# Antibody Fv design against a putative phage protein from Xenorhabdus bovienii

The target is a putative phage protein from Xenorhabdus bovienii, possibly one domain of it (residues carry no prefix): MKSLTLTIQKIIDIAKFAGLHIENQEIDTNAEFIIRKDVDVLQDDGSVYTGLVVFDAEYPEEGAMPIE

Starting Fv (heavy chain H: and light chain L:, each numbered sequentially): VH: QVQLLESGGKLVKPGGSLRLSCAASGFTFSDYHMIWIRQAPGKGLEWISYITADSDKIIYADSLMGRFTISRDNAKNSLYLQMNSLRTEDTAVYYCARENFSEDDYFGPSRGLGHWGQGTLVTVSS VL: DIVMTQSPLSLPVTPGEPASISCRSSQSVRKFGGYIFIEWYLQKPGQSPQLLIYLVSNRASGVPDRFSGSGSGTDFTLKISRVEAEDAGVYYCMQRDRRRYTFGGGTKVEIK

Backbone model:
Amino acid sequence: MKSLTLTIQKIIDIAKFAGLHIENQEIDTNAEFIIRKDVDVLQDDGSVYTGLVVFDAEYPEEGAMPIE
Amino acid sequence: QVQLLESGGKLVKPGGSLRLSCAASGFTFSDYHMIWIRQAPGKGLEWISYITADSDKIIYADSLMGRFTISRDNAKNSLYLQMNSLRTEDTAVYYCARENFSEDDYFGPSRGLGHWGQGTLVTVSS
Amino acid sequence: DIVMTQSPLSLPVTPGEPASISCRSSQSVRKFGGYIFIEWYLQKPGQSPQLLIYLVSNRASGVPDRFSGSGSGTDFTLKISRVEAEDAGVYYCMQRDRRRYTFGGGTKVEIK
Repeated sequence: MKSLTLTIQKIIDIAKFAGLHIENQEIDTNAEFIIRKDVDVLQDDGSVYTGLVVFDAEYPEEGAMPIE
Repeated sequence: QVQLLESGGKLVKPGGSLRLSCAASGFTFSDYHMIWIRQAPGKGLEWISYITADSDKIIYADSLMGRFTISRDNAKNSLYLQMNSLRTEDTAVYYCARENFSEDDYFGPSRGLGHWGQGTLVTVSS
Repeated sequence: DIVMTQSPLSLPVTPGEPASISCRSSQSVRKFGGYIFIEWYLQKPGQSPQLLIYLVSNRASGVPDRFSGSGSGTDFTLKISRVEAEDAGVYYCMQRDRRRYTFGGGTKVEIK
């Protein structure tokens, strides 16, 4: 299983590399998000999405966002 | 069937201590985060504390930090609330609740507090 | 700290009529991963609270389709399309953010 762990600082660095401006200083920039492939997510209609997602490593109960 | 049953509520004098228990059955207790919520007589609901399935993270309502301690014993399927330095304003029915989220199922956001116990009454009075 | 304010405080309703309960947050409710963690609970007389709605608009298992939730930003609404006698009780909205929970003050629905 392949996973990629990014800190919020790394996510900010990527956004800045893409030309975006980020003004958030109230977030723990060491907080980690996990990008993982082949994750099964139960959707509201009862179907299962399987794919690449990102989620908060500390708060997985906050859900996962598809990355396509 | 998921069941939660609180116990230990009784009359206690101000400054006293009391330990509440919540017995869980009908699900794999060690997979679920657990919460304490209280309700003073004739009043609304107030969140008290949160504990993760493995006890790795514990969170208290800011106004209660330092007087109450949440814990769990996954081998006994039990959740606890140790209450110290009790005050009259701690008089309430105390509920345990289960968050509807488990990493061992399909991934997704929490679907709320789907299961509550019946509550146990704590009365703090001279 | 976020404050959840419900209105009305008391709502007398004739059976068969619609009801609407408002919940307003003191700050814009955090949107995480596209999710808004607003929930509605009913506490019937003499009972523990029960979950009705999660994630603003999703009905919990076993909740009749006469209950619906909506809203965004700071304003959230629970609607009962046709109130029944068993719907009497106190309704609470609740906001959740990273393991912290804040309840609204409650709305007492009474059947006339």

All structures and binding effects here are model predictions, and experiments might show otherwise.

## Round 1

The mutations are H:Tyr106→Arg and L:Tyr35→His. H:Tyr106, in CDR-H3, rests against Asp40, Leu42 and Val48, and L:Tyr35, in CDR-L1, against Gly63. The pair probably makes little difference to binding, and the starting design remains the incumbent.

H:Arg106 only grazes the same patch, L:His35 brushes Glu62, and L:Arg96 loses its bonds to Glu61 and Glu62. Neither tyrosine seems essential in this pose.

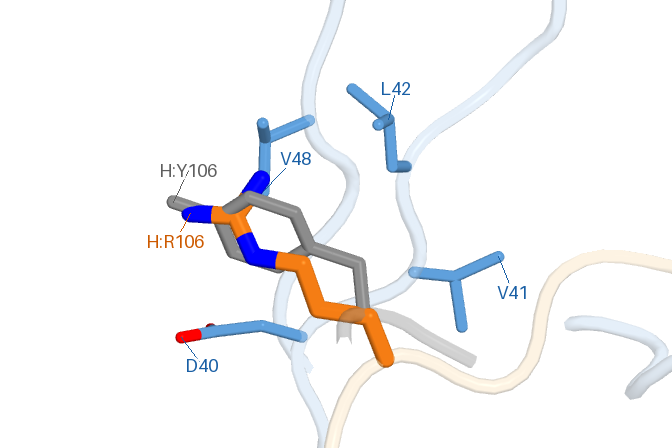
H:Tyr106→Arg near Asp40, Leu42 and Val48, with the old side chain gray, the new one orange and target residues blue. Throughout, dashed lines are the polar contacts of just the one model drawn; the discussion ignores those that don't recur across predictions.

## Round 2

This round combines H:Gly108→Lys, L:Phe37→Trp and L:Arg99→Phe. H:Gly108 skims Pro60, Glu61 and Gly63, and L:Phe37 lies against Glu62. L:Arg99, in CDR-L3, contacts Tyr59, hydrogen-bonds to the Glu58 backbone and forms a salt bridge with Glu61. Carrying these mutations, the binder is predicted to bind less well than the incumbent.

H:Lys108 reaches Leu42, and L:Trp37 stays on Glu62. L:Phe99 touches Tyr59 and Glu61 but can make neither polar bond, a likely cost that new salt bridges from L:Arg98 do not offset.

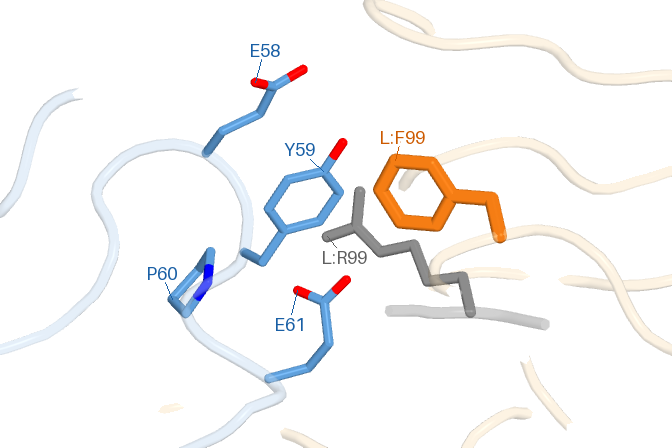
L:Arg99→Phe beside Glu58, Tyr59 and Glu61.

## Round 3

H:Phe101→His and H:Pro109→Lys both alter CDR-H3, where the phenylalanine covers Pro60 and Glu61 and the proline meets Gly63. The mutations render the binder less potent in the prediction.

H:Lys109 gains a salt bridge with Asp44, but H:His101 keeps only Glu61. The smaller, more polar ring may cover Pro60 poorly, and removing the proline may loosen the loop.

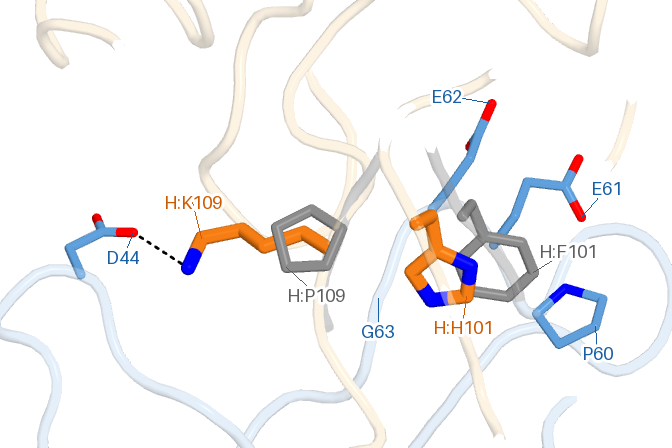
H:Pro109→Lys and H:Phe101→His with Asp44, Pro60, Glu61 and Gly63.

## Round 4

The mutations are H:Phe107→Tyr and L:Phe32→Arg. H:Phe107 sits among Val39, Phe55, Pro60 and Ala64, its backbone hydrogen-bonded to those of Asp40 and Leu42. L:Phe32 touches the target's Phe33 and Glu62. The pair appears beneficial to predicted binding, and this design becomes the incumbent.

H:Tyr107 keeps Val39, Phe55 and the Asp40 backbone bond, and adds a hydrogen bond to Arg36. L:Arg32 lies against Glu62, while L:Arg98 gains salt bridges with Asp56 and Glu62. Adding a hydroxyl while keeping the ring plausibly helps, though either mutation could be responsible.

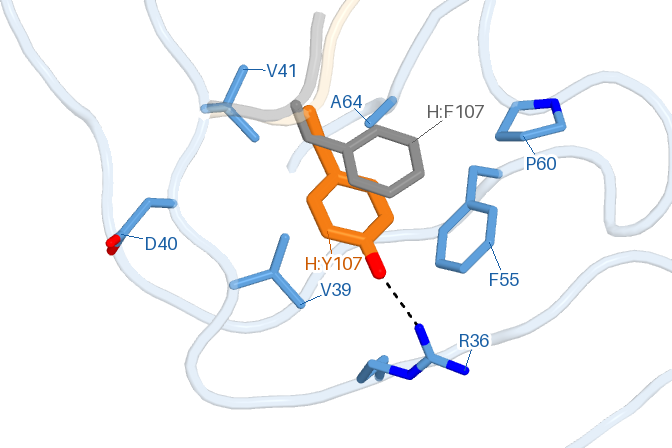
H:Phe107→Tyr among Arg36, Val39, Asp40 and Phe55.

## Round 5

H:His33→Trp changes a CDR-H1 residue that lightly touches Glu61. L:Arg98→Tyr replaces one that contacts Tyr59 and pairs with Asp56 and Glu62. When both are introduced into the incumbent, predicted binding is greatly weakened.

The complex cannot be modelled reliably, so the new contacts are unknown. Lost charge pairing or crowding by the tryptophan could be to blame.

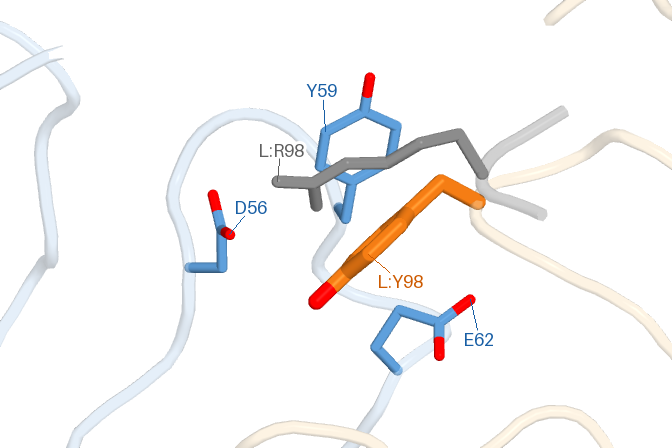
L:Arg98→Tyr with Asp56, Tyr59 and Glu62.

## Round 6

This round tests H:Glu103→Thr, H:Gly108→Asn and L:Phe37→Pro. H:Glu103 touches Pro60, H:Gly108 skims Pro60, Glu61, Gly63 and Ala64, and L:Phe37 lies against Glu62. The binder with these mutations is a weaker predicted hit than the incumbent.

H:Asn108 hydrogen-bonds to the Leu42 backbone, but H:Thr103 and L:Pro37 make no lasting target contact. The proline removes a ring from Glu62 and may also distort the end of CDR-L1.

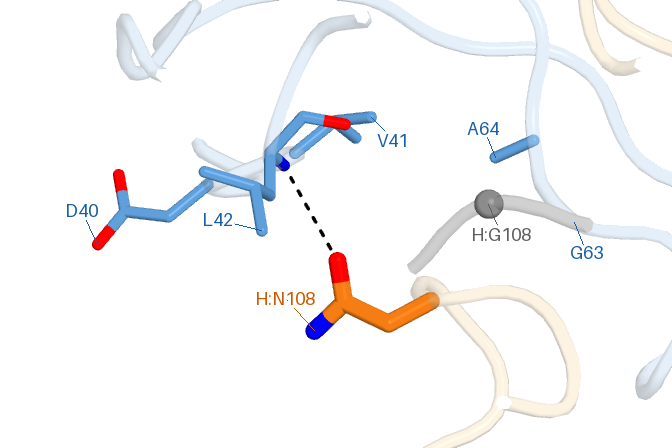
H:Gly108→Asn near Asp40, Val41 and Leu42.

## Round 7

H:Phe101→Ile and L:Phe37→Tyr replace the ring over Pro60 and Glu61 and the ring against Glu62, respectively. Together they probably impair binding.

L:Tyr37 keeps Glu62 and adds a hydrogen bond to the Glu61 backbone. H:Ile101 loses Pro60, as histidine did, which suggests that this proline is best covered by a broad aromatic face.

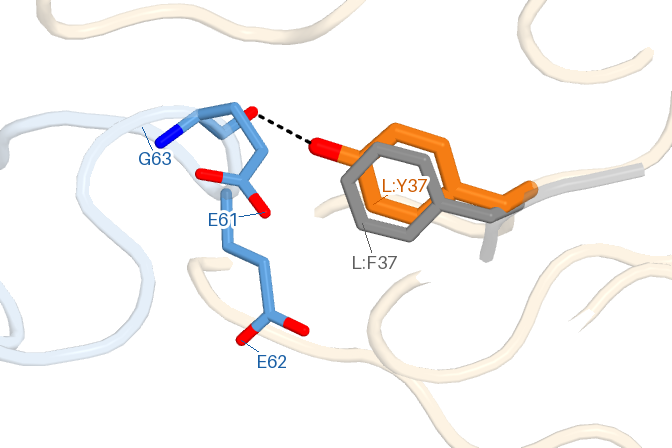
L:Phe37→Tyr beside Glu61, Glu62 and Gly63.

## Round 8

The mutations are H:Lys57→Asn and L:Arg99→Asn. H:Lys57, in CDR-H2, forms a salt bridge with Glu58. L:Arg99 forms one with Glu61 and also holds Tyr59 and the Glu58 backbone. Carrying both asparagines, the binder is severely impaired in modelled binding relative to the incumbent.

H:Asn57 just brushes Glu58 and Tyr59, and L:Asn99 has no stable contact. Short, neutral side chains seem unable to replace long cations on this acidic stretch, even with a new hydrogen bond from H:Tyr50 to Glu61.

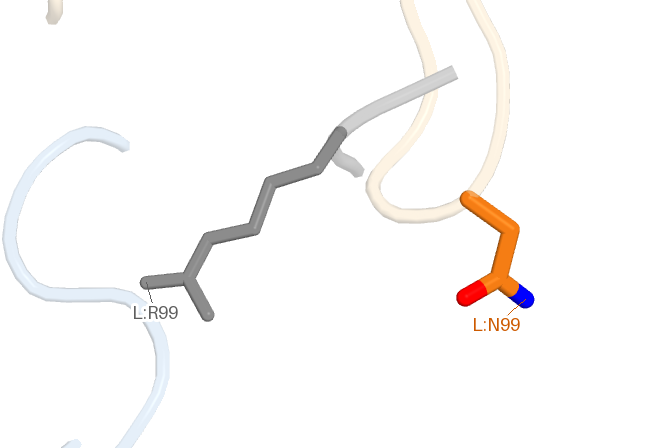
L:Arg99→Asn, with the old binder laid onto the new pose and no target residue close enough to draw.

## Round 9

H:Phe101→Trp changes the ring over Pro60 and Glu61, and L:Arg32→Ala shortens a side chain lying against Glu62. The mutations render the binder more potent in the prediction, making it the new incumbent.

H:Trp101 and L:Ala32 keep those same partners. H:Tyr106 leaves Asp40 and Leu42 for Phe55 and Pro60, and H:Tyr107 gains a backbone hydrogen bond with Ala64. The larger indole may cover Pro60 better, and L:32 seems not to need a charge, but the two effects cannot be separated.

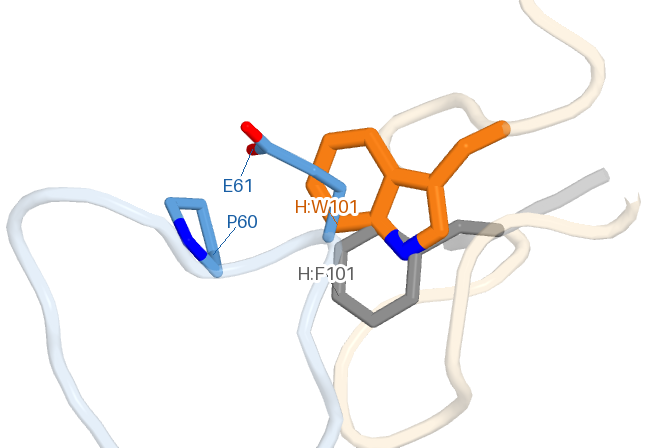
H:Phe101→Trp against Pro60 and Glu61.

## Round 10

This round combines H:Glu99→Val, H:Ser110→Asp and L:Gly33→Asp. H:Glu99 sits near the like-charged Glu61, H:Ser110 shares a backbone hydrogen bond with Glu61, and L:Gly33 skims Glu62, Ala64 and Met65. The set appears detrimental to predicted binding, so the incumbent stays.

H:Val99 makes no lasting contact, H:Asp110 keeps the backbone bond while pressing against Glu61, and L:Asp33 meets Met65. H:Tyr106 loses Phe55 and Pro60. New carboxylates near the target's glutamates may outweigh the repulsion that the valine removes.

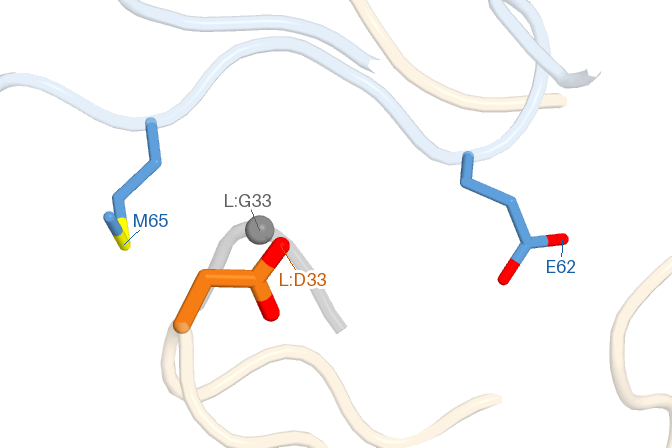
L:Gly33→Asp near Glu62 and Met65, with the old binder laid onto the new pose.

## Round 11

The mutations are H:Tyr106→Ile, L:Arg98→Leu and L:Arg99→His. H:Tyr106 rests on Phe55 and Pro60, both arginines contact Tyr59, and L:Arg99 also bonds to Glu61 and the Glu58 backbone. When all three are introduced into the incumbent, computed binding is sharply weakened.

H:Ile106 loses its hold on the target. L:Leu98 and L:His99 stay on Tyr59, and the histidine hydrogen-bonds to Glu61, but the salt bridge is gone. Reduced positive charge on CDR-L3 and the missing ring probably both contribute.

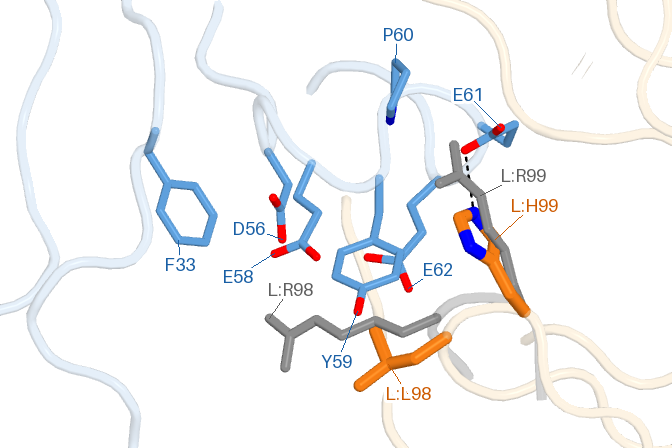
L:Arg99→His and L:Arg98→Leu around Glu58, Tyr59, Glu61 and Glu62.

## Round 12

H:Pro109→Phe replaces a residue that skims Glu61, Glu62 and Gly63, and L:Ala32→His one that touches Glu62. The binder with this pair is a weaker predicted hit than the incumbent.

Both new rings make only glancing contacts, and the pose shifts. H:Tyr107 loses its Arg36 hydrogen bond, and H:Tyr106 leaves Phe55 and Pro60. Added bulk or the loss of proline's rigidity may displace CDR-H3.

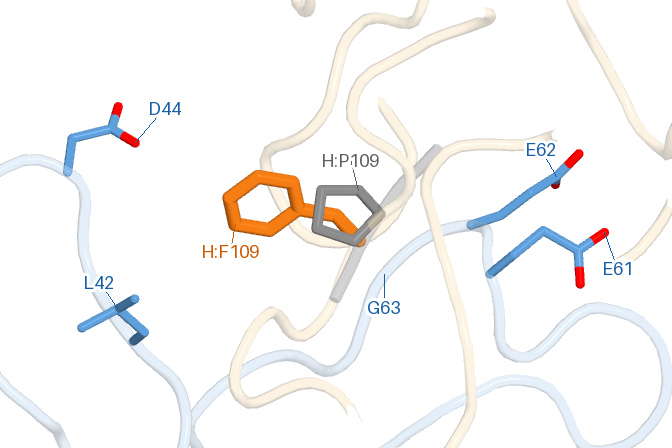
H:Pro109→Phe near Leu42, Asp44, Glu61 and Gly63.

## Round 13

H:Lys57→Asp and L:Arg99→Leu replace the salt-bridge partners of Glu58 and Glu61, respectively. The pair probably impairs binding.

H:Asp57 has no stable contact, and L:Leu99 retains only Tyr59. As in round 8, losing these charge pairs is the likely cause, although the contacts do not explain why the predicted drop was larger there.

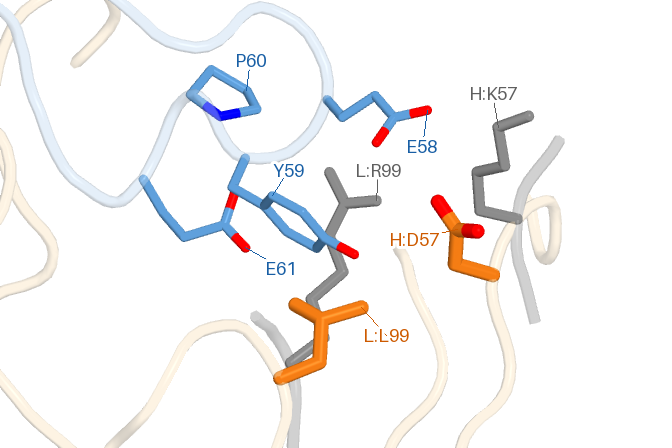
L:Arg99→Leu and H:Lys57→Asp beside Glu58, Tyr59 and Glu61.

## Round 14

The mutations are H:Tyr107→Leu and H:Ser110→Asn. H:Tyr107 contacts Val39 and Phe55 and hydrogen-bonds to Arg36 and the Ala64 backbone, while H:Ser110 bonds backbone to backbone with Glu61. Carrying both, the binder is expected to bind less well than the incumbent.

H:Asn110 preserves its backbone bond. H:Leu107 still fits against Val39, Phe55 and Ala64, but its backbone bond moves to Asp40 and it loses Arg36. Hydrophobic contact alone may be insufficient here.

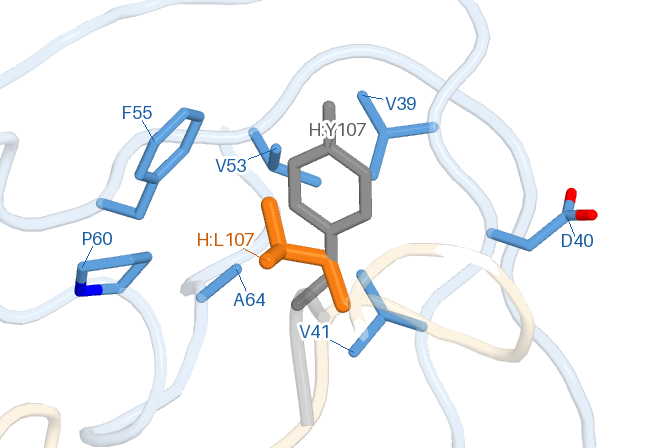
H:Tyr107→Leu among Val39, Asp40, Phe55 and Ala64.

## Round 15

H:Trp101→Phe and H:Tyr107→Phe restore the starting residues. The tryptophan covers Pro60 and Glu61, and the tyrosine contacts Arg36, Val39, Phe55 and Ala64. The reversions render the binder less potent in the prediction.

H:Phe101 keeps both partners, but H:Phe107 loses Arg36 and its backbone pairs with Asp40 and Leu42 again. H:Tyr106 also returns to those two residues. This supports the tryptophan and tyrosine as a pair, perhaps because they seat the loop differently, without showing which matters more.

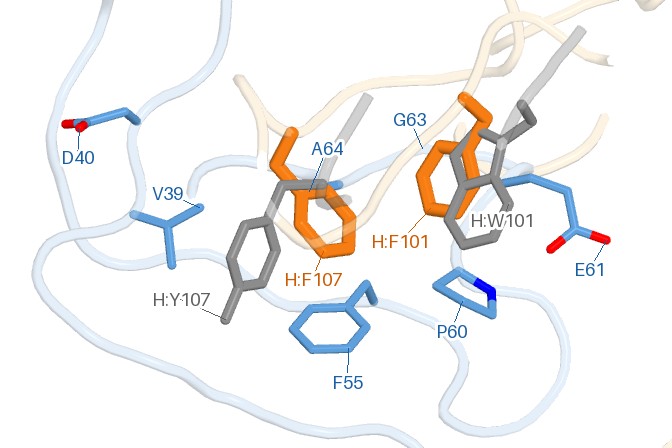
H:Tyr107→Phe and H:Trp101→Phe with Val39, Phe55, Pro60 and Glu61.

## Round 16

This round tests H:Thr52→Ile, H:Gly108→Gln and L:Gly33→Ala. H:Thr52, in CDR-H2, has no lasting target contact. H:Gly108 skims Pro60, Glu61 and Gly63, and L:Gly33 skims Glu62, Ala64 and Met65. The set appears beneficial to predicted binding and gives a new incumbent.

H:Ile52 stays off the target, and H:Gln108 adds light contact with Asp40, Val41 and Leu42. L:Ala33 settles against Gly63, Ala64 and Met65, and H:Pro109 closes on Gly63. The alanine's methyl may fill a small gap without aspartate's charge, though no mutation is tested alone.

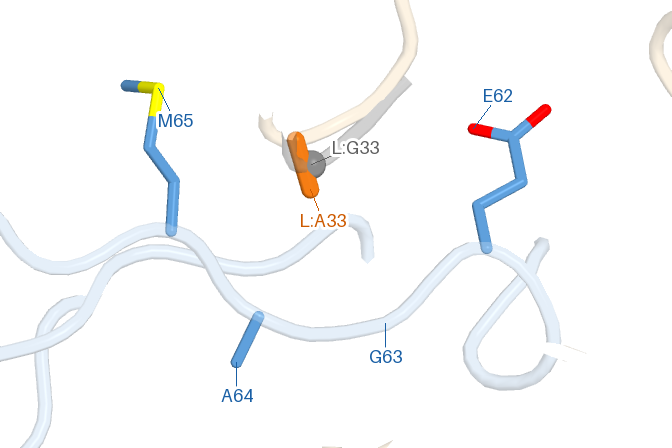
L:Gly33→Ala beside Gly63, Ala64 and Met65.

## Final design

The best design comes from round 16 and is predicted to bind far better than the start, with a confidently modelled interface. It carries H:Thr52→Ile, H:Phe101→Trp, H:Phe107→Tyr, H:Gly108→Gln, L:Phe32→Ala and L:Gly33→Ala.

Final sequence: VH: QVQLLESGGKLVKPGGSLRLSCAASGFTFSDYHMIWIRQAPGKGLEWISYIIADSDKIIYADSLMGRFTISRDNAKNSLYLQMNSLRTEDTAVYYCARENWSEDDYYQPSRGLGHWGQGTLVTVSS VL: DIVMTQSPLSLPVTPGEPASISCRSSQSVRKAAGYIFIEWYLQKPGQSPQLLIYLVSNRASGVPDRFSGSGSGTDFTLKISRVEAEDAGVYYCMQRDRRRYTFGGGTKVEIK

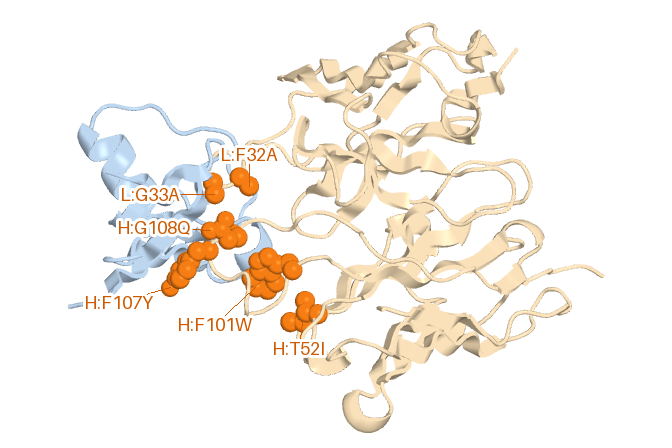
The whole final complex, with the target pale blue, the binder pale orange and side chains that differ from the start as orange spheres.

## What the target wants

The predictions favor long, positive side chains facing the acidic stretch from Glu58 to Glu62. H:Lys57 pairs with Glu58, L:Arg99 with Glu61 and L:Arg30 with Glu62, while L:Arg98 lies against Tyr59.

They also favor aromatic rings on the neighboring hydrophobic surface: H:Trp101 over Pro60, H:Tyr106 against Phe55 and Pro60, and H:Tyr107 against Val39, Phe55 and Ala64 with a hydrogen bond to Arg36. Along Glu61 to Met65, compact residues fare well: alanine at L:32 and L:33, proline at H:109, and serine at H:110, whose backbone bonds to Glu61. L:Phe37 stays against Glu62.

Because mutations always come in groups, the cautions for single positions are inferences. The predictions disfavor removing the CDR-L3 arginines or H:Lys57, adding acids near the target's glutamates, shrinking H:101, dropping the tyrosine at H:107 and replacing H:Pro109 with a large side chain.